Nanobody mutations against a HipA N-terminal domain

A tryptophan set in a helix is the most distinctive residue of this site on the HipA N-terminal subdomain 1 domain-containing protein. Charged and nonpolar side chains lie around it. All structures and outcomes here are a prediction model's estimates, not measurements.

Target: MKNIFRTADVYVYNNFAGKLSETDEGYSFSYDKTYIKASNHPVSLTLPIREEPYKSKTLFSFFDGLIPEGWLLDIVSRNWKIDPKDRFALLLVACKDPIGNVSIREEKI

Starting nanobody: QVQLVESGGGLVQAEGSLRLSCLVSGDIPYVLSIGWYRQAPGKQREFVARIGLFGDIEYADSVRGRFTISKDNSKKTLYLQMGSLQPEDTAVYYCRLLSSLTYWGQGTQVTVSS

Folding the sequences together gives this model.
Amino acid sequence: MKNIFRTADVYVYNNFAGKLSETDEGYSFSYDKTYIKASNHPVSLTLPIREEPYKSKTLFSFFDGLIPEGWLLDIVSRNWKIDPKDRFALLLVACKDPIGNVSIREEKI
Amino acid sequence: QVQLVESGGGLVQAEGSLRLSCLVSGDIPYVLSIGWYRQAPGKQREFVARIGLFGDIEYADSVRGRFTISKDNSKKTLYLQMGSLQPEDTAVYYCRLLSSLTYWGQGTQVTVSS
């Protein structure tokens, strides 16, 4: 079993869609079983709904694309002293409020 | 080395009150959130309350209105004021800090007798 460093809850239209985890092997994203059964929208066309987890060595492009760039990134990293390379932390800070129909929230469980 | 040390747990009668403390020490690059989780025997660890990066506070539905989370940054201490305690609140209460990693304290036992 890989070590999990941090986990976030992913919401689509304010419905819990799944979990995004940072691990020692990279990142993992898993849809929630209830979300799968409800015929909901996928978080992204690049992450179609399925039961098996997605795995990647780097943050999935859809989630990484939600993080602001340029001067907005500079403001966030300076104000909160977050390394711009810490994409997980930046995602949680920048996407707590929905970007389109997706929001990223700190894990509750 | 980041350390979280909980205190203030104990035995209390139903409808009683306790205040938990969590002392944070060590070199912390940033704090995304700090909060409390609990685990009753034979159950999964569950969220209780947290304070986010922007000072926003969130409570589990089961404790809303009875528990109050707060912090004192000068003392590097997180608090959980627990009121109207019931036997189902019996659990080990853990302090949790989300930073570049997830950090957990050792836990403090809270036992609520009927």

Numbering is sequential along each chain, not by an antibody scheme. Residues belong to the nanobody unless marked as the target's. Each variant is made from and compared with the current lead, initially the starting nanobody.

1. Problem: What happens with lysine in place of Ser33 and valine in place of Leu101? Solution: Computed binding drops sharply. In the lead, CDR1's Ser33 hydrogen-bonds to target Glu106, and CDR3's Leu101 rests against target Phe5. Lysine suits the acid in charge but may be too long; no reliable pose emerges to settle this.

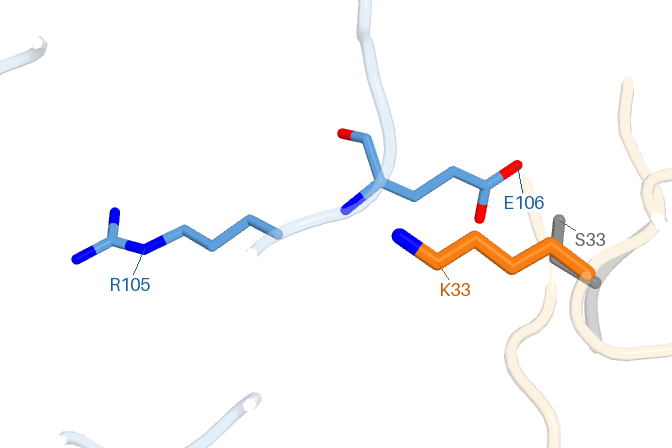
Lysine in place of Ser33, overlaid on the earlier pose near target Arg105 and Glu106, with the old side chain gray, the new orange and the target blue. Each close-up shows one of several predicted models, with close polar atoms joined by dashes; the discussion ignores those that don't recur across predictions.

2. Problem: How does a variant fare with threonine in place of Leu53 and isoleucine in place of Leu98? Solution: It ranks far lower, and its placement is uncertain. CDR2's Leu53 lies against target Trp80 and Val93, and CDR3's Leu98 against target Arg6 and Glu106. Both replacements branch close to the backbone, which may fit poorly.

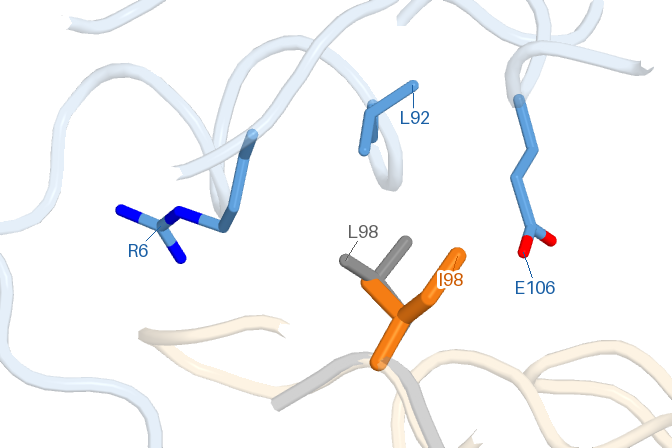
Isoleucine in place of Leu98, overlaid on the earlier pose near target Arg6, Leu92 and Glu106.

3. Problem: What about isoleucine in place of Leu32 and valine in place of Thr102? Solution: The pair is predicted to be beneficial and becomes the current lead. Position 32 still touches target Ala89. Thr102 hydrogen-bonded to the backbone of target Phe5; Val102 instead pairs backbones with target Ile4 and packs against target Ile4 and Arg6. Leu101 leaves target Phe5, but the added nonpolar packing may compensate.

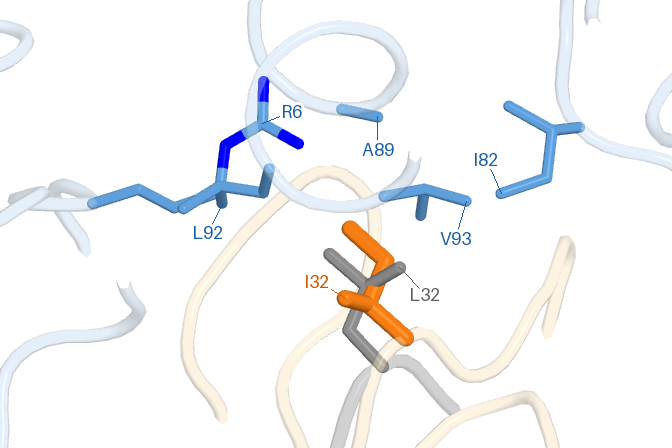
Isoleucine in place of Leu32, near target Ile82, Ala89, Leu92 and Val93.

4. Problem: What follows from isoleucine in place of Leu53 and threonine in place of Val102? Solution: The variant underperforms badly in silico. Ile53 adds target Ile82 to leucine's contacts, while Thr102 gives up valine's packing and backbone pairing for a hydrogen bond to target Phe5's backbone. That exchange is a plausible cost, though isoleucine may contribute.

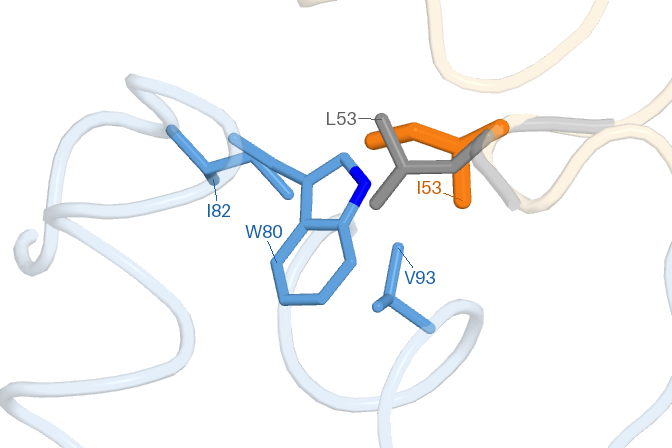
Isoleucine in place of Leu53, near target Trp80, Ile82 and Val93.

5. Problem: What is the effect of aspartate in place of Pro29 and tyrosine in place of Arg96? Solution: Computed binding goes up, and both mutations are carried forward. Position 29 in CDR1 only grazes target Lys81, before and after. CDR3's position 96 trades a salt bridge with target Glu106 for a hydrogen bond. These contacts do not explain the gain.

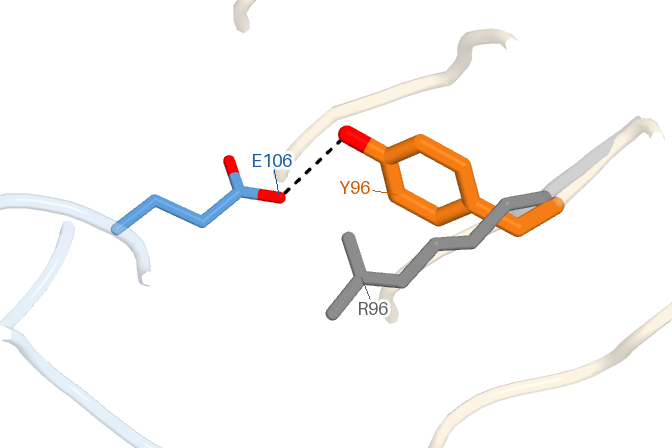
Tyrosine in place of Arg96, beside target Glu106.

6. Problem: How do isoleucine in place of Leu53 and arginine in place of Ser100 perform? Solution: They rank lower. Ile53 again adds target Ile82, and Arg100 keeps serine's backbone hydrogen bond to target Arg6. Framework Trp104, however, loses target Lys2 and Asn3. Positive charge near a target arginine may be unwelcome, but neither mutation is tested alone.

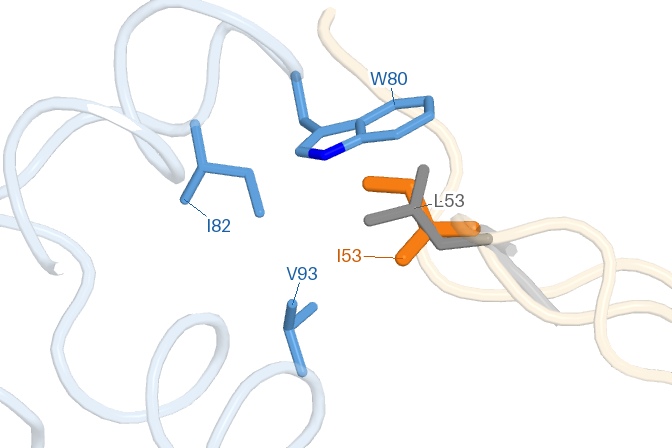
Isoleucine in place of Leu53, with target Trp80, Ile82 and Val93.

7. Problem: What comes of serine in place of Tyr30 and arginine in place of Leu101? Solution: This is predicted to impair binding severely. CDR1's Tyr30 packs against target Lys81 and Ile82 and hydrogen-bonds to target Asp86; little serine manages only a hydrogen bond to target Lys81's backbone. Position 101 stays peripheral, but Val102 loses its hold on target Ile4 and Arg6. Either loss could matter.

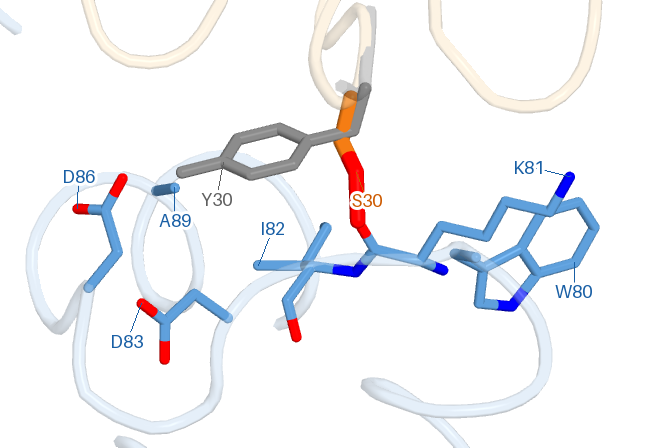
Serine in place of Tyr30, near target Lys81, Ile82 and Asp86.

8. Problem: What if the lead takes leucine in place of Ile32 and arginine in place of Tyr96? Solution: Computed binding goes down. Ile32 by now touches target Ala89, Leu92 and Val93, whereas leucine reaches only the alanine. Arg96 restores the salt bridge to target Glu106, which apparently cannot offset the other changes, perhaps including thinner contact with the helix.

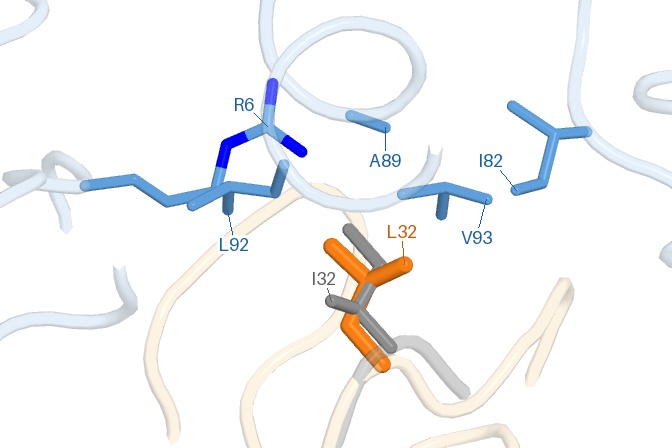
Leucine in place of Ile32, near target Ala89, Leu92 and Val93.

9. Problem: Where do aspartate in place of Ser99 and tryptophan in place of Leu101 leave the design? Solution: It ranks far lower, with no dependable pose. Ser99 binds target Arg6 through its backbone, so an acidic side chain need not help. Leu101 merely brushes target Ile4 and Arg6, and a bulky ring might disturb the loop.

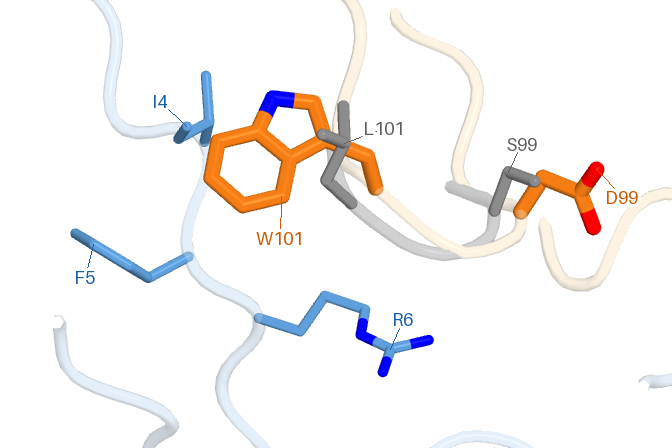
Tryptophan in place of Leu101 and aspartate in place of Ser99, overlaid on the earlier pose near target Ile4, Phe5 and Arg6.

10. Problem: What do methionine in place of Tyr30 and isoleucine in place of Ser99 do? Solution: They are predicted to be strongly deleterious, and the complex cannot be modelled with confidence. Methionine lacks the hydroxyl that tyrosine offers target Asp86. Isoleucine could crowd the backbone contact between position 99 and target Arg6.

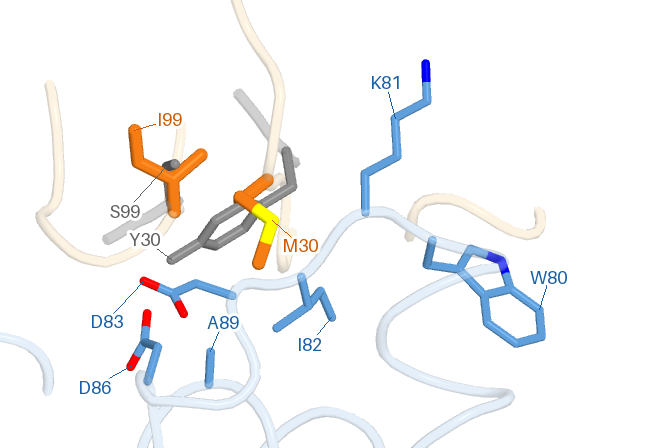
Methionine in place of Tyr30 and isoleucine in place of Ser99, overlaid on the earlier pose with target Lys81, Ile82 and Asp86.

11. Problem: How does isoleucine in place of Leu53 fare with glutamate in place of Val102? Solution: Computed binding falls steeply. Position 53 keeps target Trp80 and Val93. Glu102 touches target Phe5 and Arg6 but loses target Ile4, and Tyr96 lets go of target Glu106. A charged side chain may be a poor partner for the target's isoleucine.

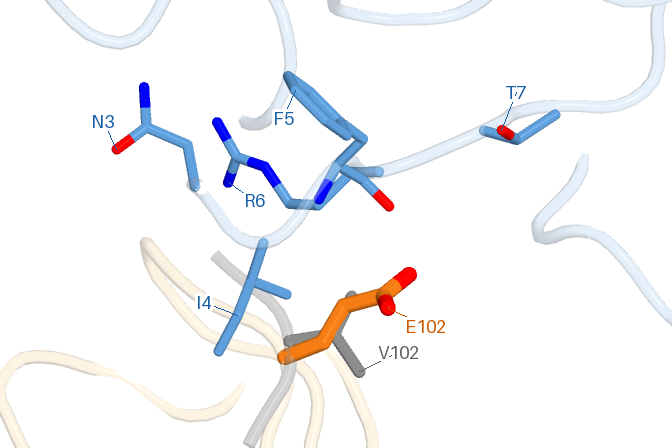
Glutamate in place of Val102, near target Ile4, Phe5 and Arg6.

12. Problem: What results from glutamine in place of Ile34 and asparagine in place of Leu53? Solution: The variant outperforms the current lead in silico and replaces it. Position 34 in CDR1 has no lasting target contact in either form. Asn53 keeps target Trp80 but drops target Val93, and Ile32 loses target Leu92. The contacts leave this gain unexplained.

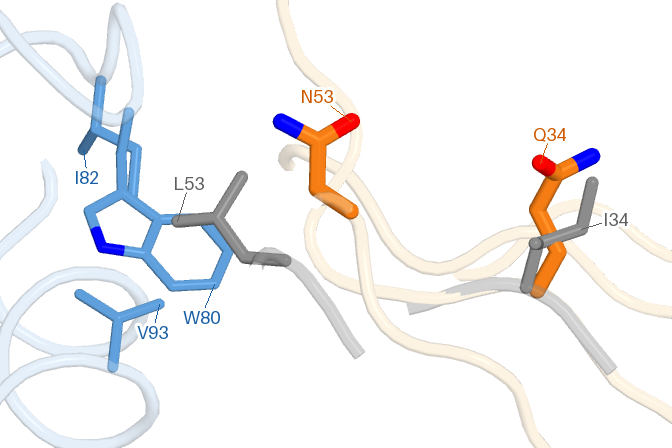
Asparagine in place of Leu53 and glutamine in place of Ile34, with target Trp80, Ile82 and Val93.

13. Problem: What changes with leucine in place of both Ile32 and Asn53? Solution: The pair is predicted to be neutral, so the lead stays. Leu32 keeps target Ala89 and swaps target Val93 for target Ile82, while Leu53 holds target Trp80 and regains the valine. The two positions may share the job of covering this nonpolar patch.

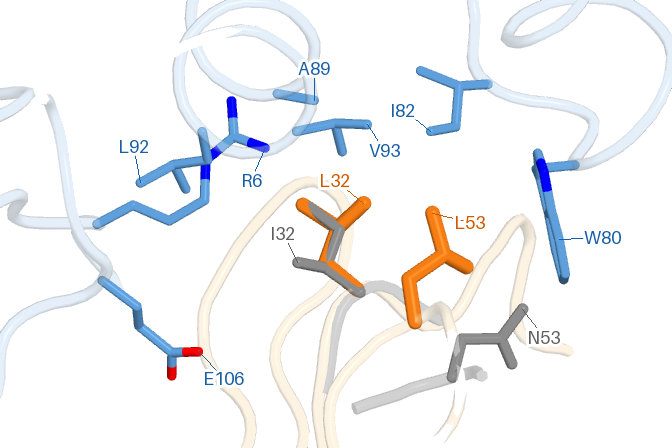
Leucine in place of Ile32 and Asn53, near target Trp80, Ile82, Ala89 and Val93.

14. Problem: How about tyrosine in place of Arg50 and leucine in place of Val102? Solution: This variant ranks much lower and has no trustworthy pose. CDR2's Arg50 forms a salt bridge with target Glu106 and hydrogen-bonds to target Glu107's backbone. Tyrosine cannot supply that charge, and leucine may overfill valine's space beside target Ile4.

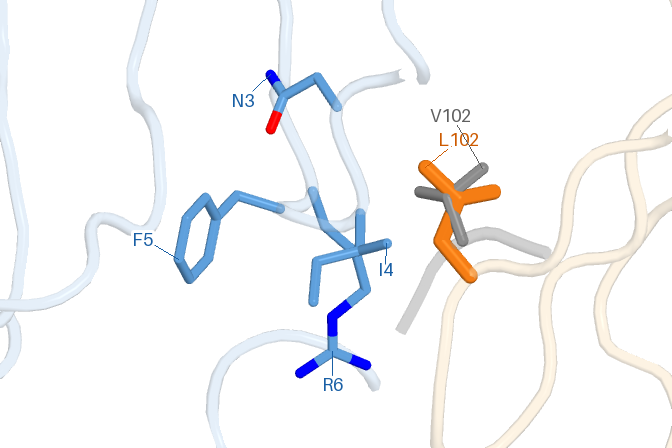
Leucine in place of Val102, overlaid on the earlier pose near target Ile4, Phe5 and Arg6.

15. Problem: What happens with alanine in place of Ser99 and methionine in place of Val102? Solution: They are predicted to impair binding. Ala99 preserves the backbone hydrogen bond to target Arg6. Met102 keeps both kinds of contact with target Ile4 but no longer packs against the arginine, suggesting that compact valine fits better.

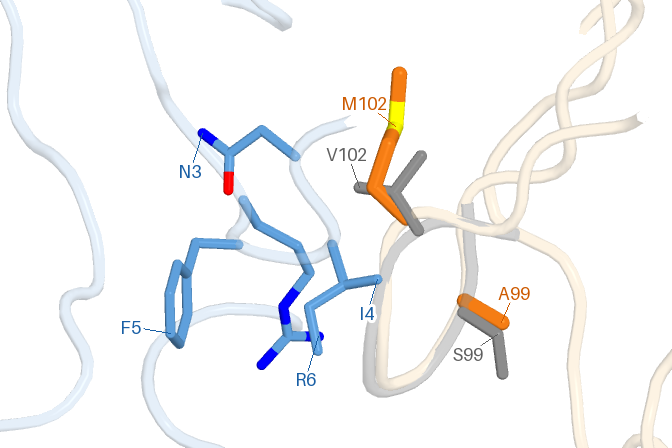
Methionine in place of Val102 and alanine in place of Ser99, near target Ile4, Phe5 and Arg6.

16. Problem: What is the effect of aspartate in place of Tyr30 and asparagine in place of Arg50? Solution: Computed binding plunges, leaving no credible pose. Aspartate removes the ring and could repel target Asp86, tyrosine's hydrogen-bond partner. Short, neutral asparagine cannot reproduce the salt bridge to target Glu106.

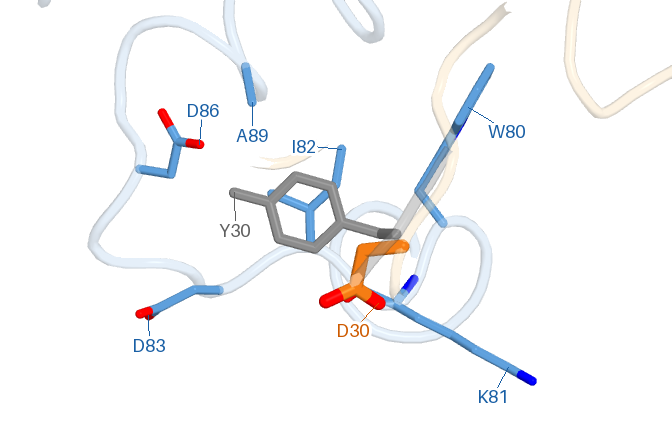
Aspartate in place of Tyr30, overlaid on the earlier pose near target Lys81, Ile82 and Asp86.

The best design is variant 12, which carries Asp29, Ile32, Gln34, Asn53, Tyr96 and Val102. It ranks far above the start, with a confidently predicted interface.

Final nanobody: QVQLVESGGGLVQAEGSLRLSCLVSGDIDYVISQGWYRQAPGKQREFVARIGNFGDIEYADSVRGRFTISKDNSKKTLYLQMGSLQPEDTAVYYCYLLSSLVYWGQGTQVTVSS

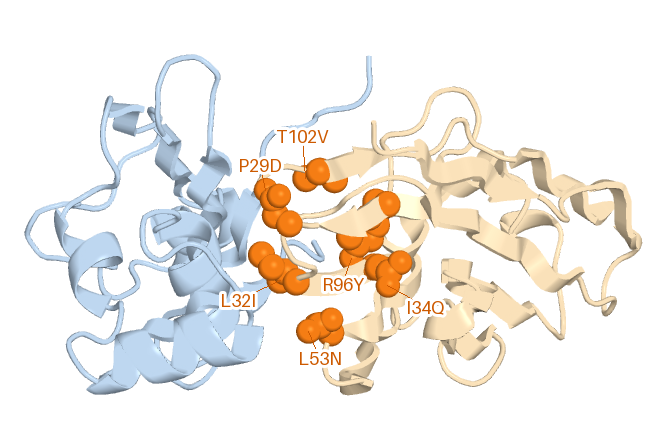
The final complex, with the target pale blue, the nanobody pale orange and side chains that differ from the start as orange spheres.

What does this target want? The predictions favor a ring with a hydroxyl at position 30, for target Lys81, Ile82 and Asp86, and a nonpolar residue at 32, for target Ala89 and Val93. Asparagine or leucine at 53 joins Phe54 against target Trp80. Small, polar Ser33 and positive Arg50 engage target Glu106, while Asp56 pairs with target Lys96. In CDR3, the favored pattern is leucine at 98, serines at 99 and 100 whose backbones bind target Arg6, and compact, nonpolar valine at 102 against target Ile4. Trp104 holds the target's N-terminus.

The predictions disfavor variants that replace Tyr30 or Arg50, put isoleucine or threonine at 53, or make 102 polar or larger. Because mutations always come in pairs, each single preference remains an inference.